# Antibody Fv replacements against a MoaD/ThiS family protein

The target is a MoaD/ThiS family protein from Halobacteriales.

Target sequence (residues named without a prefix): MRTEFVLRGTLADAVDAGAEAVSLERDVAGETVGAAVETLTDAYPALEPLVLDSKGRLRAHLALRRDGEDVRDGAWLATPLAAGERLELEPGTKGGC

Starting Fv (heavy chain H: and light chain L:, each numbered sequentially): VH: QVQLQQPGAELVKPGASVKLSCKASGYTSDNVDFHWVKQRPGRGLEWIGRINVYSGKAKYNEKFKSKATLTVDKPSSTAYMQLSSLTSEDSAVYYCARQDLNPGNDDIYWGQGTTVTVSS VL: QAVVTQESALTTSPGETVTLTCRSSTGAIGDDNEANWVQEKPDHLFTGLIGGNTNRLPGVPARFSGSLIGNKAALTITGAQTEDEAIYFCALFTKGTIVFGGGTKLTVL

Computed backbone of the complex, before any changes:
């Protein structure tokens, strides 16, 4: 399925040096946010350590939104993904206070 | 607490297949991996692979790609490993381990292991 | 592919402090290849002790601590007890996969 990725901050810089934001479209083989992340990090290996930790967990300080909804408020990598949805990835500050 | 239940022993013949189970009980979620580990006397621990509950997708140690098949049944919170074409080299204790994938959570729970004996 | 090396055996006494180490052939252990420590007691009883290099898992006695020392991960038992006699494995996580060390047999005399 076709998915738009919006990368911000250090994530954008890792894809396009000096960029503050990058927009990409890629075909994702799968139906979850986790599958989309795998597609993205396969295409851009420099993103993997910025998005996932050594155990394959989504990094706690990373904001990841599916059509504006933060996956941390739901199912994390298990969050369903439909065709044409937009994933936004942004480095965040430390999680909640 | 999450608890993992594995059968204690399996006796099988060379050339057969066996399907090992690992049932999780307690609080569960789909944002987890199940890992499978082989232990032979004097050989230490070998990682076989892991399966994501949320996707059903497995990743394998290259050594075990043709030997092991990992599956998961979400409704029963049970992970399975099928071992095919058994030989004496497959006689071992096989552990499952459940790894939480929530960020900042390092919890991992081990099963008690299943002893597989391949005898002619 | 990484090779994880641990001491094969260590001996300590009740009340002593002992440190077990874990080294990776690919370089320093850190955020990219987190070390977990797992205790094996008789009858194949596996208990996780430390995750994320340093984080004590729930229910683990405070005498167990994890650290990074130079390029290595370390498990320290401060005030060893006789029930700590066990085999301790280092499990190195990278990209969702695991490489195990050979294990350290700790004897408490």
């Amino acid at each position: 399925m076709r998915t738009e990725f919006v990368l911000r901050g250090t994530l954008a810089d890792a894809v396009d040096a000096g960029a503050e934001a990058v927009s990409l479209e890629r075909d994702v083989a799968g139906e979850t946010v986790g599958a989309a992340v795998e597609t993205l990090t396969d295409a851009y290996p420099a993103l993997e350590p910025l998005v996932l930790d050594s155990k394959g967990r989504l990094r706690a300080h990373l904001a990841l939104r599916r059509d504006g909804e933060d996956v941390r408020d739901g199912a994390w990598l298990a969050t369903p993904l439909a065709a044409g949805e937009r994933l936004e990835l942004e480095p965040g500050t430390k999680g909640g206070c | 607490q999450v608890q993992l239940q594995q059968p204690g022993a399996e006796l099988v013949k060379p050339g057969a297949s066996v399907k090992l189970s690992c049932k999780a009980s307690g609080y569960t979620s789909d944002n987890v991996d199940f890992h499978w580990v082989k232990q032979r006397p004097g050989r230490g621990l070998e990682w076989i692979g892991r399966i994501n509950v949320y996707s059903g997708k497995a990743k394998y140690n290259e050594k075990f790609k043709s030997k092991a098949t990992l599956t998961v049944d979400k409704p029963s919170s049970t992970a399975y490993m099928q071992l095919s074409s058994l030989t004496s080299e497959d006689s071992a204790v096989y552990y499952c381990a459940r790894q939480d994938l929530n960020p900042g959570n390092d919890d991992i729970y081990w099963g008690q292991g299943t002893t597989v004996t391949v005898s002619s | 592919q990484a090779v994880v090396t641990q001491e094969s055996a260590l001996t300590t006494s009740p009340g002593e402090t002992v440190t077990l180490t874990c080294r990776s052939s690919t370089g320093a252990i850190g955020d990219d290849n987190e070390a977990n420590w797992v205790q094996e007691k008789p009858d194949h009883l596996f208990t996780g002790l430390i995750g994320g290099n340093t984080n004590r898992l729930p229910g683990v006695p405070a005498r167990f601590s994890g650290s990074l020392i130079g390029n290595k991960a370390a498990l320290t038992i401060t005030g060893a007890q006789t029930e700590d006699e066990a085999i301790y494995f280092c499990a190195l996580f990278t990209k969702g996969t695991i490489v195990f060390g050979g294990g350290t047999k700790l004897t408490v005399l």

The structures and effects described here are computed predictions, unverified by experiment.

## H:L101Y and L:K95R

With H:L101Y and L:K95R, predicted binding comes out far weaker than for the parent sequence, here the starting Fv. Originally, H:Leu101 packs against Arg57, and L:Lys95 forms a backbone-to-backbone hydrogen bond with Ser54. The mutant cannot be placed reliably on the target, so no contacts explain the loss.

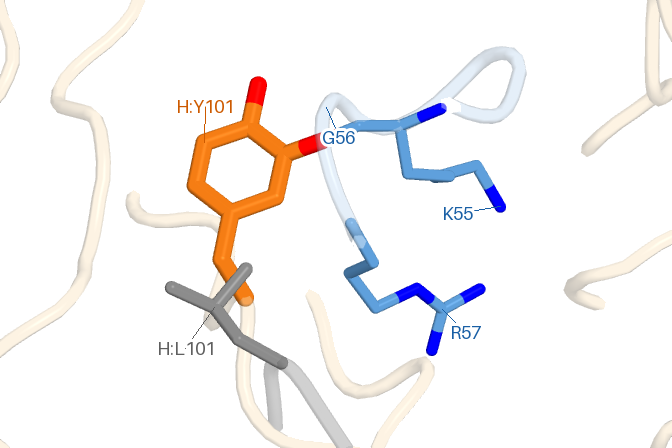
H:L101Y near Lys55, Gly56 and Arg57, with the old side chain gray, the new one orange and target residues blue. These views use one predicted model apiece and draw its polar contacts as dashes; a bond that most other predictions lack is treated as absent in the text.

## H:N31M and H:P103M

Introduced together, H:N31M and H:P103M are a predicted setback for binding. In heavy-chain CDR1, H:Met31 packs on Leu77 and Ala78, which asparagine only grazed. In CDR3, H:Met103 keeps proline's contacts with Ala60 and Trp76 but loses Leu58. L:Asn36 also loses its hydrogen bond to Lys55, so the new packing may come at the expense of fit elsewhere.

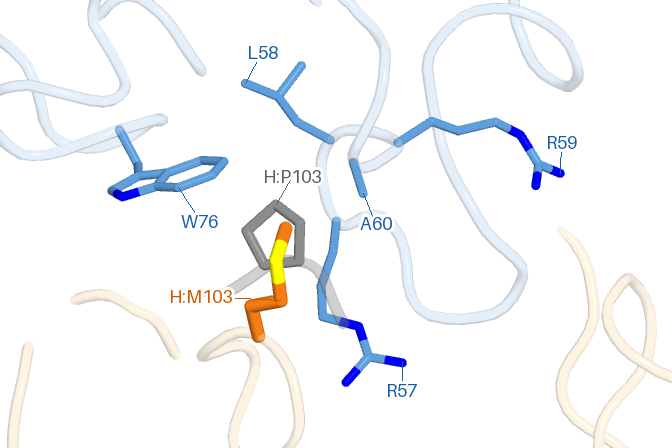
H:P103M near Leu58, Ala60 and Trp76.

## H:P103S and L:F93N

Modelled binding is badly hurt by H:P103S with L:F93N. Small polar residues replace the proline lying against Leu58, Ala60 and Trp76 and the phenylalanine lying against Ser54 and Lys55. Lost packing is a plausible cause, but the mutant has no dependable pose to confirm it.

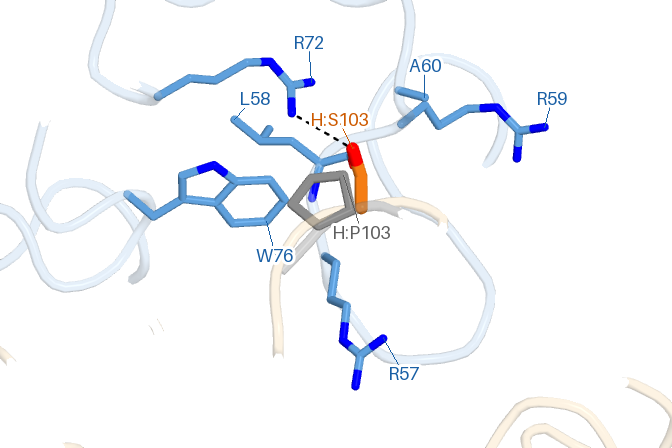
H:P103S near Leu58, Ala60 and Trp76.

## H:N52R and H:D106E

Predicted affinity with H:N52R and H:D106E improves over the parent sequence. In CDR2, H:Asn52 had no stable contact, whereas the longer arginine hydrogen-bonds to the backbone of Lys55 and Gly56. H:Glu106 preserves aspartate's salt bridges with Lys55 and Arg57. H:Lys57 gains a salt bridge with Glu38, while L:Glu34 loses one with Arg57. The arginine's reach probably helps, though neither replacement is tested alone. Both are carried forward.

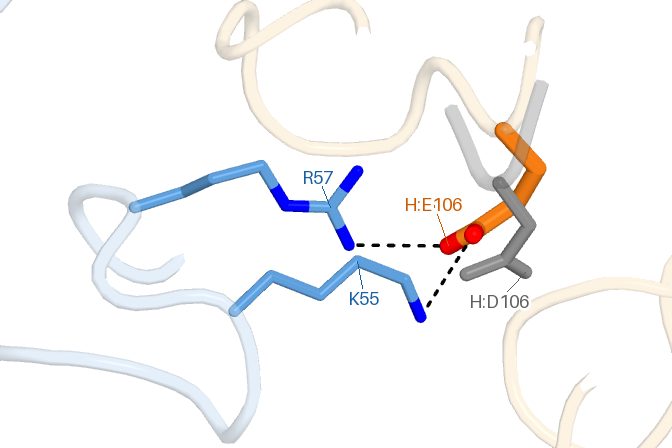
H:D106E beside Lys55 and Arg57.

## H:N31W and L:N33S

With H:N31W and L:N33S, binding is expected to be weaker than for the parent sequence. H:Trp31 packs on Thr32, Gly34, Leu77 and Ala78, while L:Ser33, like the asparagine before it, only brushes Ser54. H:Arg52 loses its hydrogen bonds to the target backbone and H:Tyr54 leaves Thr32, suggesting that the bulky indole displaces useful neighbours.

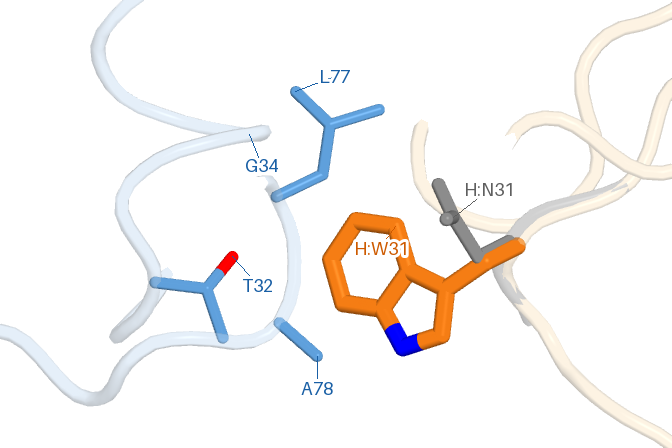
H:N31W near Thr32, Gly34, Leu77 and Ala78, with the old binder laid onto the new pose.

## H:K57R and H:N102Y

In this binder, H:K57R and H:N102Y are a predicted improvement. H:Arg57 keeps the salt bridge to Glu38 on the target helix, and, with more hydrogen-bond donors than lysine, also engages the Ala29 backbone. H:Tyr102 lays an aromatic ring against Trp76, which asparagine scarcely reached. H:Asn31 gains hydrogen bonds to the Ala75 and Leu77 backbone, although H:Pro103 leaves Leu58. Either replacement could be responsible, and both join the parent sequence.

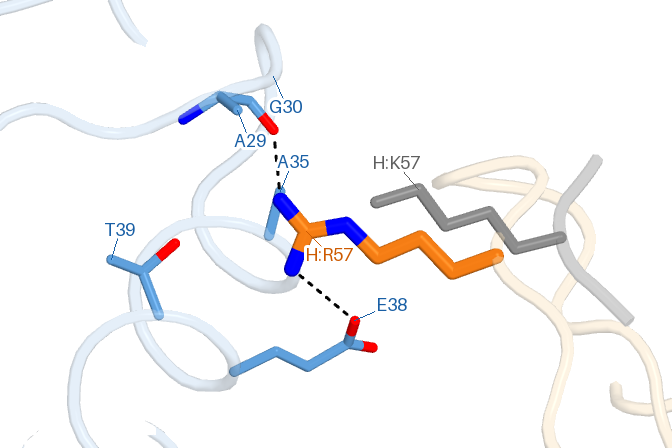
H:K57R near Ala29, Glu38 and Thr39.

## H:D30N and H:G104K

The pair H:D30N and H:G104K neither helps nor hurts modelled binding. H:Asn30 remains as marginal to Ala78 as aspartate was. H:Lys104 packs on Ala60, where glycine only skimmed Arg57, but the extra contact brings no evident benefit. The parent sequence stays.

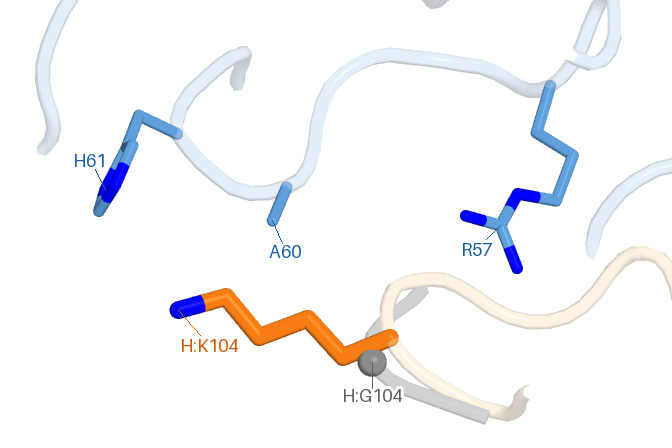
H:G104K near Arg57, Ala60 and His61.

## H:S55G and H:Y102R

Predicted affinity declines with H:S55G and H:Y102R. Glycine removes serine's faint contact with Glu38. H:Arg102 still packs on Trp76, but its positive charge may suit a surface near Arg72 less well than tyrosine does. H:Pro103 loses Ala60 and H:Arg52 loses Gly56, and salt bridges gained with Glu48 and Arg57 evidently do not compensate.

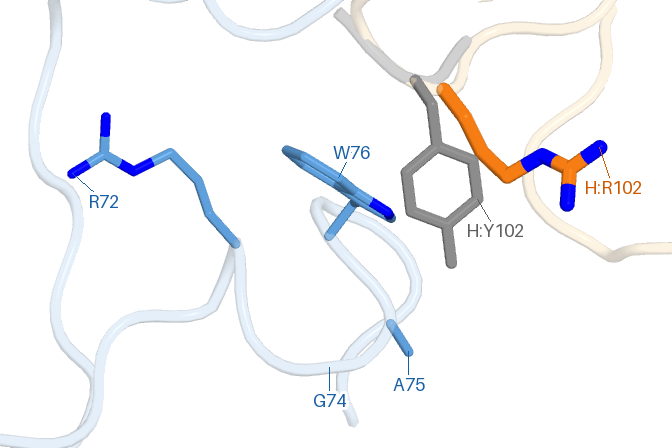
H:Y102R near Arg72 and Trp76.

## H:R52M and H:Y54W

With H:R52M and H:Y54W, computed binding comes out far weaker than for the parent sequence. There, H:Arg52 forms a salt bridge with Glu38 and hydrogen-bonds to the Lys55 and Gly56 backbone, none of which methionine can reproduce. H:Trp54 packs on Gly34, Ala35, Glu38 and Leu77, but gives up tyrosine's contacts with Thr32 and Ala78 and its hydrogen bond to Glu38. Packing seems a poor substitute for this polar network.

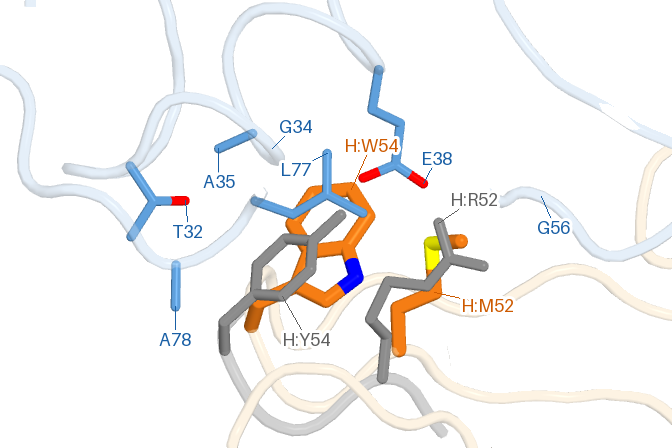
H:R52M and H:Y54W near Glu38, Gly56 and Leu77.

## H:Y54L and L:D32L

Introduced together, H:Y54L and L:D32L are an expected setback for binding. Of tyrosine's partners, Thr32, Gly34, Glu38, Leu77 and Ala78, the shorter leucine retains only Ala78. In light-chain CDR1, L:Leu32 trades a salt bridge with Arg59 for packing on Pro49. Because L:Asp31 takes over that bridge, the missing tyrosine looks the likelier cause.

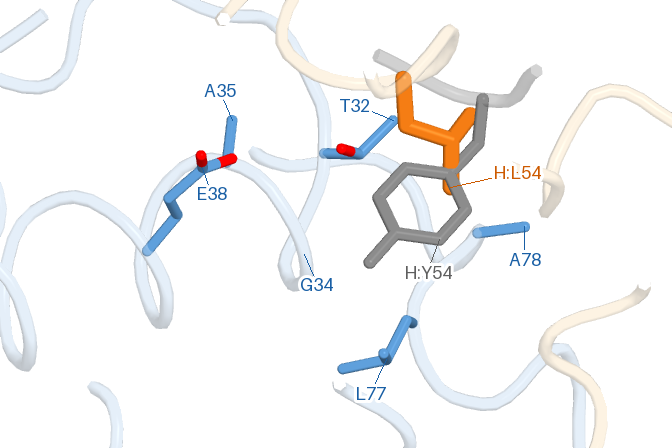
H:Y54L near Thr32, Gly34, Leu77 and Ala78.

## H:N31K and L:G96V

Modelled binding suffers greatly from H:N31K with L:G96V. H:Lys31 packs on Trp76 and Ala78 but lacks asparagine's hydrogen bonds to the backbone of Ala75, Leu77 and Ala78. L:Val96 loses glycine's backbone hydrogen bond with Ser54. Glycine can adopt conformations that branched valine cannot, so the light-chain CDR3 may no longer fit there.

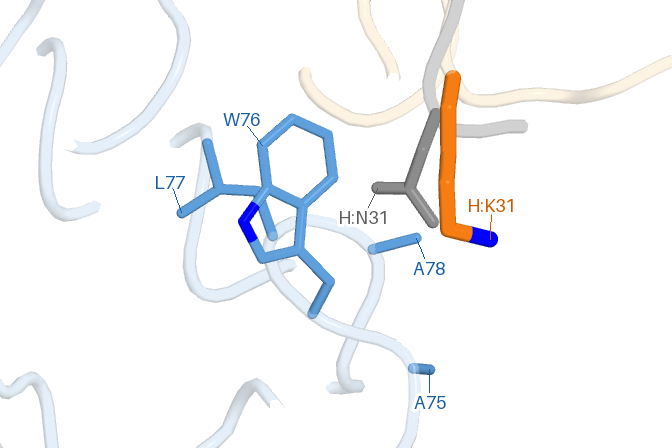
H:N31K near Ala75, Trp76, Leu77 and Ala78.

## H:D33S and H:P103E

Predicted affinity with H:D33S and H:P103E rises above that of the parent sequence. H:Ser33 gives up only a glancing contact with Lys55. H:Glu103 keeps proline's packing on Ala60 and Trp76 and adds a salt bridge with Arg72, which neither methionine nor serine could offer. That charge pair is a likely contributor. H:Ser55 also gains a hydrogen bond to Glu38, while H:Asn31 loses its bonds to Ala75 and Leu77. Both replacements are carried forward.

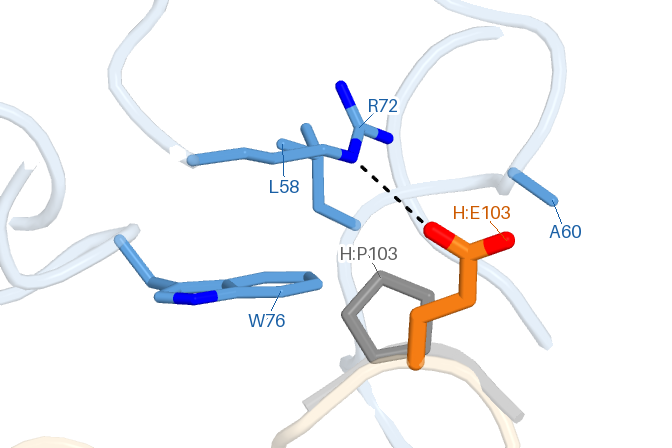
H:P103E near Ala60, Arg72 and Trp76.

## H:N105D and L:T94H

With H:N105D and L:T94H, predicted binding is about equal to that of the parent sequence, which is retained. H:Asp105 hydrogen-bonds to Arg57 through its own backbone, as asparagine did, which may explain the tolerance. L:His94, like threonine, hardly meets Ser54.

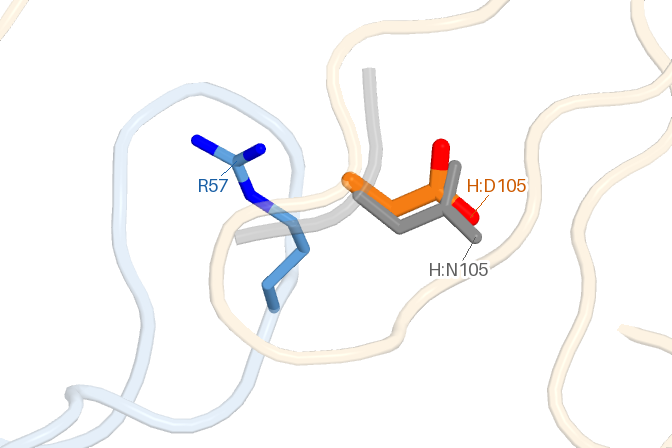
H:N105D beside Arg57.

## H:Q99H and H:E106D

In the model, H:Q99H and H:E106D are a neutral change for binding and are not kept. H:His99 packs on Lys55 instead of hydrogen-bonding to its backbone. The shorter H:Asp106 keeps the salt bridge with Arg57 but loses Lys55. Renewed hydrogen bonds from H:Asn31 may offset these losses. That aspartate can return suggests H:N52R mattered more than H:D106E earlier.

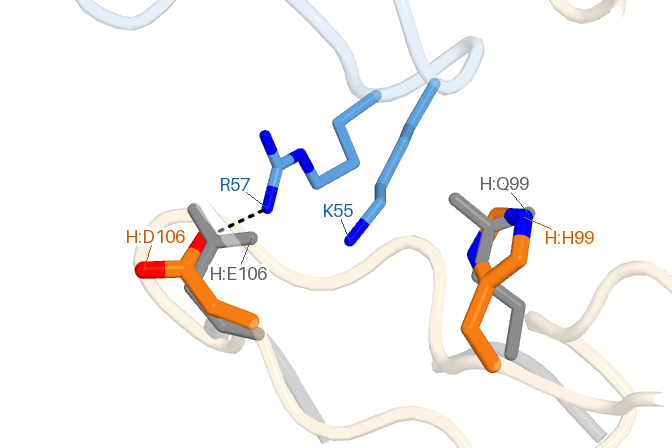
H:Q99H and H:E106D beside Lys55 and Arg57.

## H:L101F and L:N33Q

The combination of H:L101F and L:N33Q hurts predicted binding. H:Phe101 extends leucine's packing on Arg57 to Gly56, while L:Gln33 still only grazes Ser54. H:Tyr54 loses its packing on Thr32, but it also did so in the preceding neutral mutant, so the contacts leave this decline unexplained.

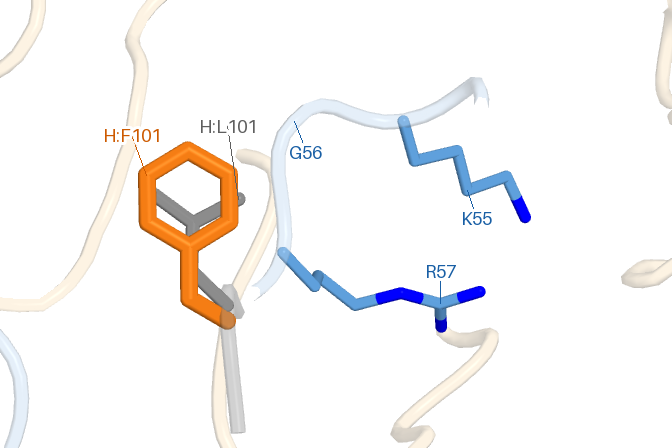
H:L101F near Lys55, Gly56 and Arg57.

## H:L101V and L:F93H

Computed affinity with H:L101V and L:F93H falls below that of the parent sequence. Valine is too short to keep leucine's packing on Arg57. L:His93 packs on Ser54 as well as phenylalanine's partner Lys55, but H:Gln99 loses its hydrogen bond to the Lys55 backbone. Since larger rings at H:101 also fared poorly, leucine may be the best-fitting size, although every test includes a second replacement.

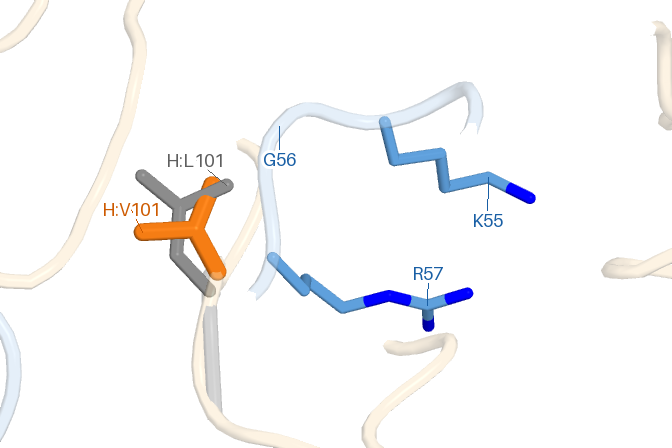
H:L101V near Lys55, Gly56 and Arg57.

## H:Y54N and L:F93L

With H:Y54N and L:F93L, predicted binding comes out far weaker than for the parent sequence. The pair removes the ring spanning Thr32, Gly34, Leu77 and Ala78 and the ring resting on Lys55. No reliable pose emerges, so lost aromatic packing is only a possible explanation.

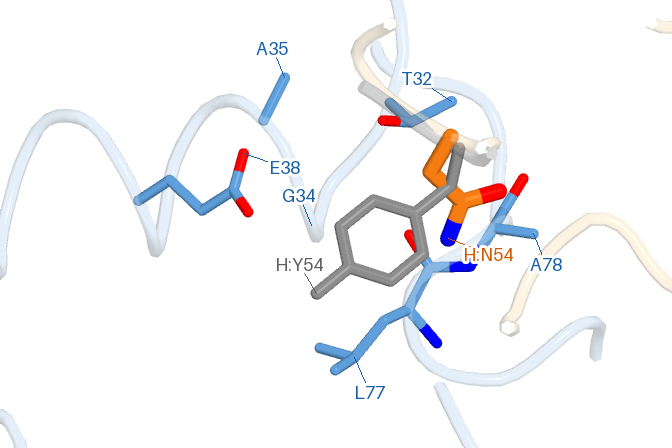
H:Y54N near Thr32, Gly34, Leu77 and Ala78, with the mutant laid onto the parent sequence's pose.

## The resulting design

The best design carries H:D33S, H:N52R, H:K57R, H:N102Y, H:P103E and H:D106E. It has a confidently modelled interface and is predicted to bind far better than the starting Fv.

Final sequence: VH: QVQLQQPGAELVKPGASVKLSCKASGYTSDNVSFHWVKQRPGRGLEWIGRIRVYSGRAKYNEKFKSKATLTVDKPSSTAYMQLSSLTSEDSAVYYCARQDLYEGNEDIYWGQGTTVTVSS VL: QAVVTQESALTTSPGETVTLTCRSSTGAIGDDNEANWVQEKPDHLFTGLIGGNTNRLPGVPARFSGSLIGNKAALTITGAQTEDEAIYFCALFTKGTIVFGGGTKLTVL

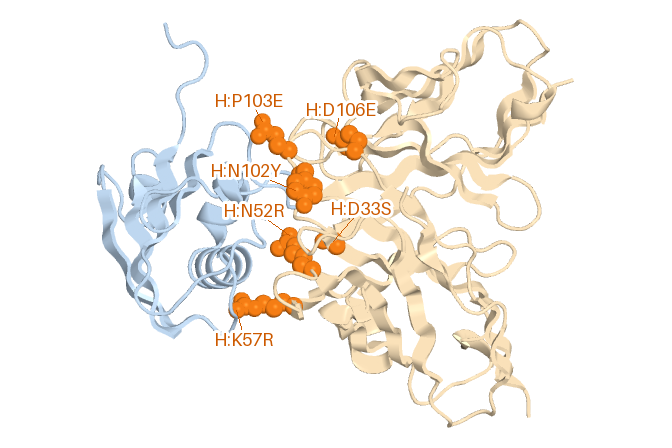
The whole final complex, with the target pale blue, the binder pale orange and side chains that differ from the start as orange spheres.

## What this target wants from a binder

Around the helical Glu38, the predictions favor arginines at H:52 and H:57 and a hydrogen-bonding serine at H:55. Beside them, tyrosine at H:54 spans Thr32, Gly34, Leu77 and Ala78. The Trp76 patch appears to suit an aromatic H:Tyr102 and an H:Glu103 long enough to pack there while pairing with Arg72.

The basic loop carrying Lys55, Arg57 and Arg59 is met by acids at H:106, L:34 and L:32, and by packing from H:Leu101 and L:Phe93. Hydrogen bonds from H:Gln99, L:Asn36 and the backbones of H:105, L:95 and L:Gly96 complete the fit.

The predictions disfavor larger side chains at H:31, methionine at H:52, arginine at H:102, valine at L:96, and every substitute tried for H:Tyr54, H:Leu101 or L:Phe93. Because the replacements come in pairs, these preferences are inferences. Overall, complementary charges that preserve existing packing fare better in the model than added hydrophobic bulk.